# Editing a nanobody against a YchJ-like protein

The surface this nanobody came to cover combines helices, strands and nearby loops, with aromatic side chains and methionines lying among charged groups. It belongs to a bacterial YchJ-like middle NTF2-like domain-containing protein.

Target sequence: MSLCPCGSGLELDACCGPYVEGAAQAPTAEALMRARYTAHCLGKYEFLNESTHPEFREETSADDIKEWSSLMNWESLDILETTAGGADDDTGEVSFCARYSVHGMPQELREDAFFRKEDGRWFYVDGNVHAKQPVRREEPKVGRNDPCPCGSGKKYKKCCMPR

Starting nanobody: EVQLVESGGGVVQPGGSLRLSCAASGFTFSNSIMYWYRQAAGIERELIASINDDGNTYYADSVKGRFTISRDNSENTMYLQMNSLRAEDTGLYYCVKLGFDPSRGFRGGTGDHWGQGTLVTVSS

Backbone model:
Amino acid sequence: MSLCPCGSGLELDACCGPYVEGAAQAPTAEALMRARYTAHCLGKYEFLNESTHPEFREETSADDIKEWSSLMNWESLDILETTAGGADDDTGEVSFCARYSVHGMPQELREDAFFRKEDGRWFYVDGNVHAKQPVRREEPKVGRNDPCPCGSGKKYKKCCMPR
Amino acid sequence: EVQLVESGGGVVQPGGSLRLSCAASGFTFSNSIMYWYRQAAGIERELIASINDDGNTYYADSVKGRFTISRDNSENTMYLQMNSLRAEDTGLYYCVKLGFDPSRGFRGGTGDHWGQGTLVTVSS
Repeated sequence: MSLCPCGSGLELDACCGPYVEGAAQAPTAEALMRARYTAHCLGKYEFLNESTHPEFREETSADDIKEWSSLMNWESLDILETTAGGADDDTGEVSFCARYSVHGMPQELREDAFFRKEDGRWFYVDGNVHAKQPVRREEPKVGRNDPCPCGSGKKYKKCCMPR
Repeated sequence: EVQLVESGGGVVQPGGSLRLSCAASGFTFSNSIMYWYRQAAGIERELIASINDDGNTYYADSVKGRFTISRDNSENTMYLQMNSLRAEDTGLYYCVKLGFDPSRGFRGGTGDHWGQGTLVTVSS
């Protein structure tokens, strides 16, 4: 049995699996956020395109998403805060920190994601990306015991340091 | 419109040095993740170095310690300093912009953008 990549602690089939496979609809904004992260991890790019609100998809396609997302080694997701977005709401906000690497370079994404429910379905609309924390000096390297640049307050070796 | 123009390639003896440049336009260079790839005849393209918007770098084992990637955001230019060149470094060197735009977050970006390449020949 495999745990869900979203970090919920549940098995995939009991968490994001039904949503990314199209067997069920995410009941909350947070559930959709977790499912979209899991879709990146599992390469479910049609789900990512279809769960983006139609007015905000721009001219992108699932193949466009694949091209950039497949370069990422997605490592972790932390849901930091939610505002509205429950089953009875029509809008929601989910604040998160996602960690990934690109060719061994550790990266972080801190975003406040906005969601809208229309006709009973939650859609990702847009997000505000937070500025990164400055790294320590010398070839912008972060020491093992330095504060993690994602803003978690943990040491780099215990947070975003590549394995 | 994204444009990437490489320069600085040429013919050099083993043990010599070259400095490649990539002039970039059509996007916010300071927010981008940039790469150098190379392609020798009959071989797949190889990622050799990358640099992100914070200045963190990555190097392939084959060039680590000999090549240095850098960027000058005020000039919208990325560089590759290549030292201790070997015959195996011969190839066409490409400047590449990652299509993912970190400032757009999970909205993502477009596909990667590639320059035309600049030829490096290491021969005695």

Every structure and change in binding described here was predicted, not measured. Each round edited the best design so far, called the template.

## Round 1: S50W and F106T

The first edits replaced binder S50 in CDR2 and F106 in CDR3, whose contacts were unknown because the starting design had no reliable pose. The calculation disfavored the pair. The variant could not be placed confidently either.

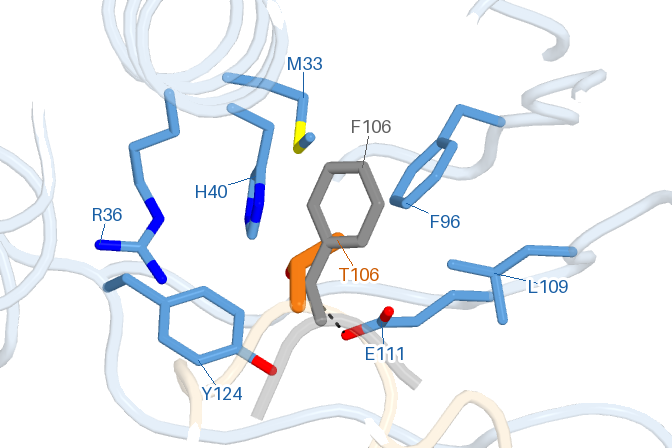
F106T, with the old side chain gray, the new one orange, and target residues including M33, H40 and F96 blue. Here and below, any dashes link polar atoms that lie close in one sampled model; the text counts only contacts that most of the models share.

## Round 2: Y58L, F106Y and R107F

With no dependable contacts to start from, CDR2 lost an aromatic ring, while CDR3 gained a hydroxyl and traded a charge for a ring. This set was disfavored too. Its pose remained too uncertain to explain why.

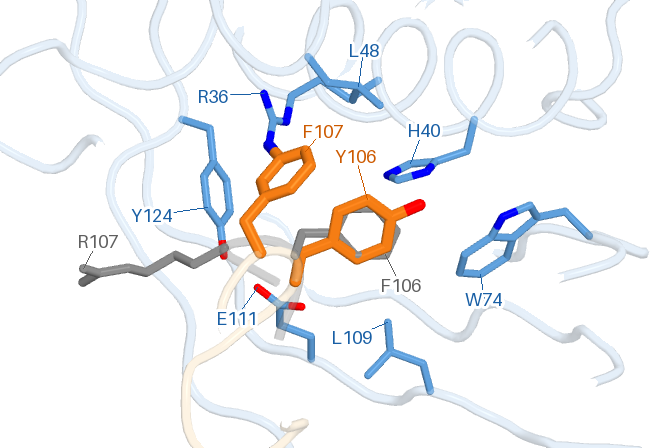
F106Y and R107F with target R36, W74 and Y124.

## Round 3: N56L and F106R

The still unplaced template received a hydrophobic leucine in CDR2 and a charged arginine in CDR3. The result was disfavored, and no trustworthy contacts emerged.

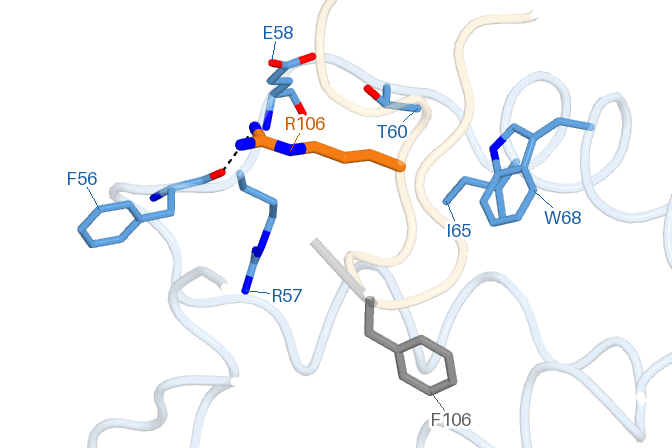
F106R with target F56, T60 and W68, the old binder overlaid on the new pose.

## Round 4: N56L and G105I

The same leucine was paired with isoleucine in place of a CDR3 glycine, again without known partners. The calculation favored the template. The variant's placement stayed unresolved.

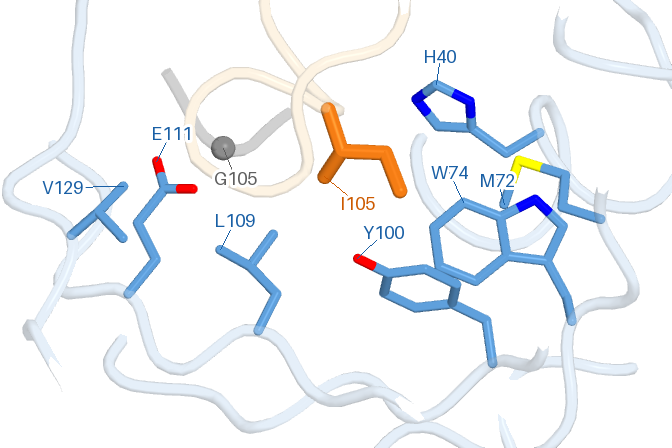
G105I with target W74, L109 and V129.

## Round 5: S103Y and D112N

Two CDR3 residues with undetermined contacts changed: serine became a large aromatic, and aspartate its neutral amide counterpart. The pair was strongly favored and became the template.

A credible pose now appeared. Binder N112 lay against target D64, making hydrogen bonds that involved both backbone and side-chain atoms, while binder Y103 grazed target V129. Removing a negative charge beside an acidic helix plausibly helped, although neither edit was tested alone.

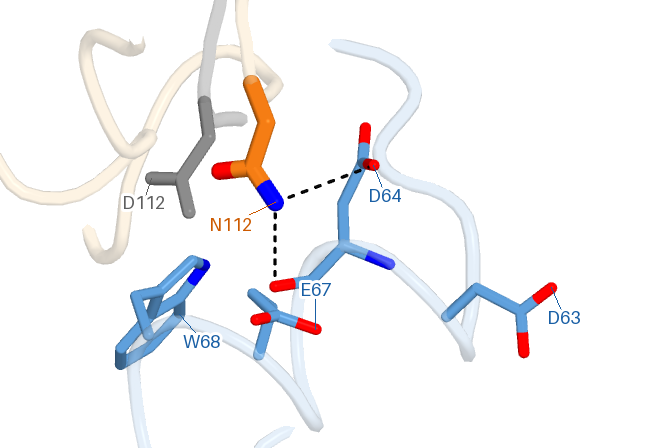
D112N with target D63, D64 and E67, the old binder overlaid on the new pose.

## Round 6: G99I and F100Y

In CDR3, G99 had skimmed target W68, and F100 had nestled against target W68, M72, W74 and Y100. Enlarging both was strongly disfavored. The pose became unreliable again, perhaps because this largely hydrophobic patch accommodated the extra bulk or hydroxyl poorly.

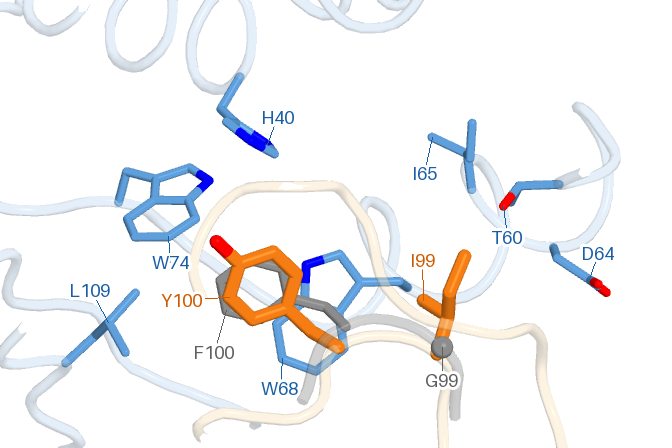
G99I and F100Y with target I65, W68 and W74.

## Round 7: Y35F, N56Q and P102G

Binder Y35 in CDR1 had rested on target L71, and N56 in CDR2 on target M105 and P106. In CDR3, P102 had brushed target Y100, L109 and V129. The calculation strongly favored the three edits, and all were carried forward.

Binder F35 now reached target V102 and H103 as well as L71. Binder Q56 kept only target P106, and G102 retained the proline's light contacts. Elsewhere, binder T110 and N112 gained backbone hydrogen bonds to target W68 and E67, respectively, while binder Y37 lost its hold on E67. Dropping the hydroxyl may have suited the nonpolar neighbors, and glycine may have relaxed CDR3, but their contributions could not be separated.

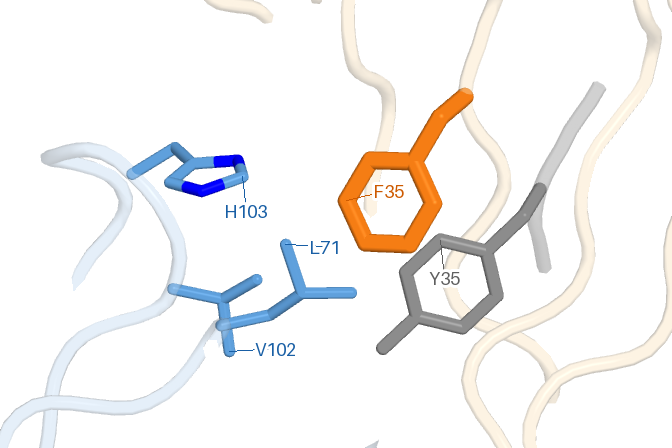
Y35F with target L71, V102 and H103.

## Round 8: D53Q, G99I and R107M

Binder D53 in CDR2 and R107 had formed salt bridges with target K132 and D126, respectively. R107 had also held target Y124 through packing and a backbone hydrogen bond, while G99 lay lightly against target W68. This combination was strongly disfavored.

The pose shifted. Binder Q53 just reached target Q107, I99 gained nothing, and M107 met target T52, I65 and Y124. The new packing probably failed to repay the loss of the salt bridges.

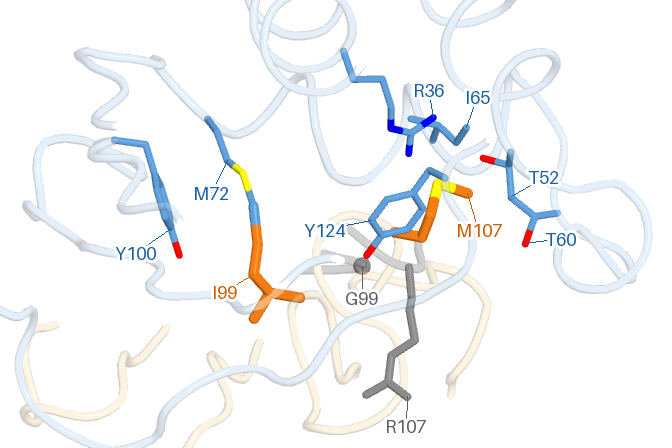
R107M and G99I with target T52, I65 and Y124.

## Round 9: G102Y and T110V

Binder G102 had made only glancing contacts, and T110, also in CDR3, had bonded through its backbone to target W68. The calculation disfavored the replacements.

Valine kept that bond. The tyrosine lay against target L109, V129 and K132 and bonded to the backbone of target H130. However, binder D54 lost its salt bridge to K132, and N52 its hydrogen bond to target Q107, suggesting that CDR3 gained at CDR2's expense.

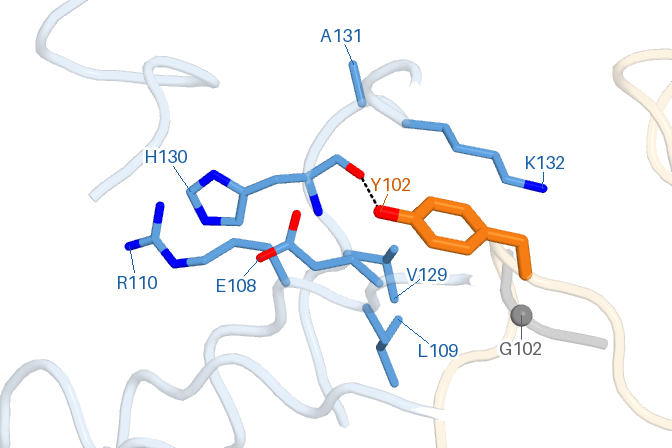
G102Y with target L109, V129, H130 and K132.

## Round 10: G99L and N112S

Binder G99 had skirted target W68, while N112 had packed against target E67 and W68 and hydrogen-bonded to E67. The template was favored over this variant.

In a shifted pose, leucine found no steady partner and serine only brushed target D64 and W68. Serine may have been too short to replace the amide.

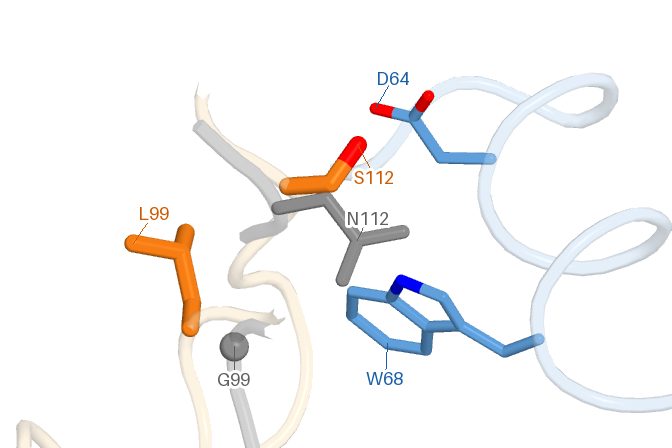
N112S and G99L with target D64 and W68, the old binder overlaid on the new pose.

## Round 11: F35Y and R107F

Binder F35 had contacted target L71, V102 and H103, and R107 had engaged target Y124 and D126. These edits proved strongly disfavored.

The binder moved, with F107 settling among target M33, H40, W74 and F96, the pocket used by the template's F106. Binder Y35 scarcely reached target V102, and F100 lost target W68 and M72. A second ring may have competed for the pocket and pulled CDR3 out of register.

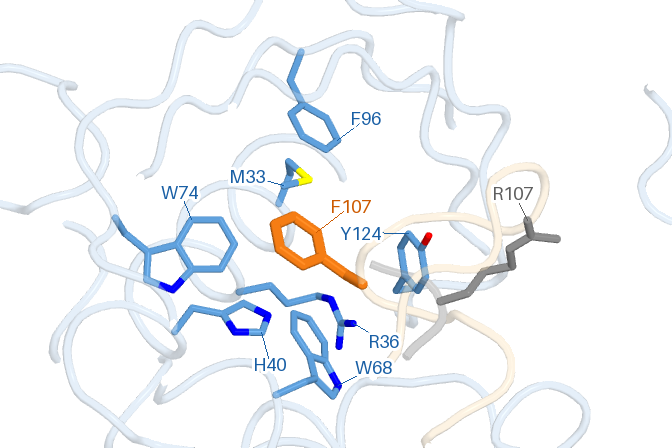
R107F with target M33, H40, W74 and F96.

## Round 12: F100Y and G109N

Binder F100 had occupied its aromatic patch, and G109 in CDR3 had made a backbone hydrogen bond to target T60. The pair was disfavored.

Asparagine kept the bond and added packing against target W68, but the tyrosine lost target Y100, and binder L98 lost target L71. As in round 6, the hydroxyl may have fitted poorly, though it was never isolated.

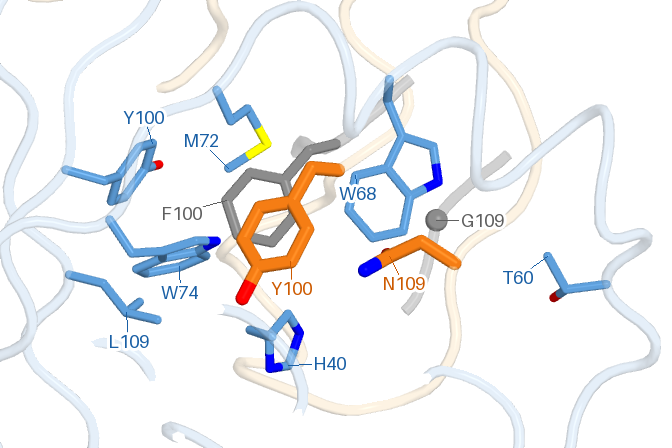
F100Y and G109N with target T60, W68, M72 and W74.

## Round 13: F35Y, Y103H and G111D

Binder F35 had sat against target L71, V102 and H103, and Y103 against target K132. In CDR3, G111 had grazed target D64, E67 and W68. The calculation strongly disfavored the trio.

The pose moved, leaving binder Y35 with only target L71, the histidine faintly touching target G127, and the aspartate without a stable contact. Repulsion from the acidic helix was one possible cause.

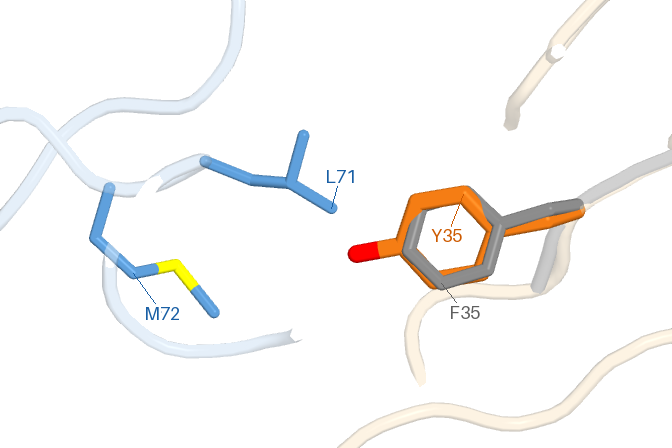
F35Y with target L71 and M72, the old binder overlaid on the new pose.

## Round 14: F100I and G111A

Binder F100 had spanned target W68, M72, W74 and Y100, while G111 lay beside the acidic helix. Their replacement was strongly disfavored.

Alanine pressed against target D64, but isoleucine retained only target M72 and W74. A branched side chain probably could not cover the patch as the flat ring had.

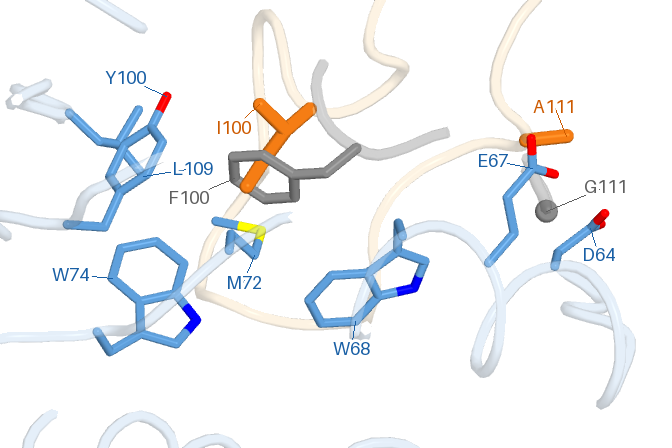
F100I and G111A with target D64, W68, M72 and W74.

## Round 15: G105F and G109L

Binder G105 had lightly touched target L109, E111 and V129, and G109 had bonded to target T60. The larger residues were disfavored.

As the pose shifted, F105 entered the pocket used by binder F106, which lost target W74. The leucine met target I65 and W68 but gave up the T60 bond. Again, an added ring seemed to compete for an occupied site.

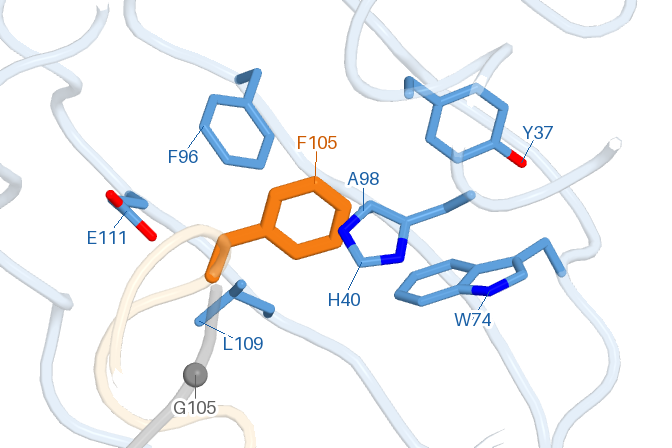
G105F with target H40, W74, F96 and L109.

## The combined edits: Y35F, N56Q, P102G, S103Y and D112N

The round 7 template was the best overall. It was strongly favored over the start, with moderate confidence in its predicted interface.

Final nanobody: EVQLVESGGGVVQPGGSLRLSCAASGFTFSNSIMFWYRQAAGIERELIASINDDGQTYYADSVKGRFTISRDNSENTMYLQMNSLRAEDTGLYYCVKLGFDGYRGFRGGTGNHWGQGTLVTVSS

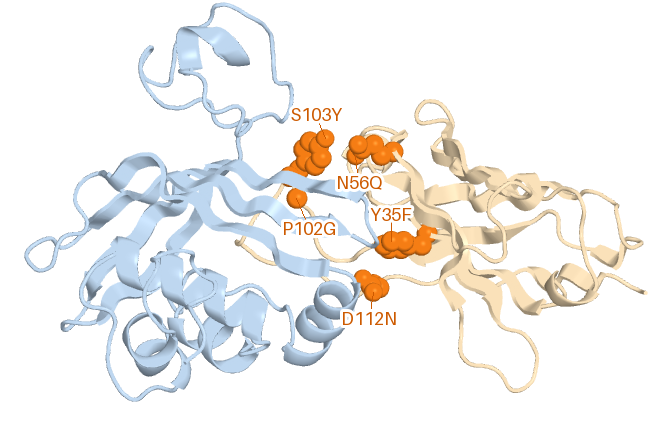
The final complex, with the target pale blue, the binder pale orange and the changed side chains as orange spheres.

## What this target wants

The predictions favor designs with phenylalanine at three binder positions: F35 against target L71, V102 and H103; F100 against target W68, M72, W74 and Y100; and F106 in the pocket around target M33, H40 and F96.

Around these, they favor complementary polar groups: neutral N112 beside target E67, acidic D53 and D54 at target K132, and basic R107 at target D126. Because edits always came in groups, these individual preferences remain inferences.

The calculations argue against breaking those salt bridges, placing negative charge beside the acidic helix, adding rings next to binder F106, or enlarging the CDR3 glycines at 99, 102, 105, 109 and 111. New contacts often came at the cost of existing ones.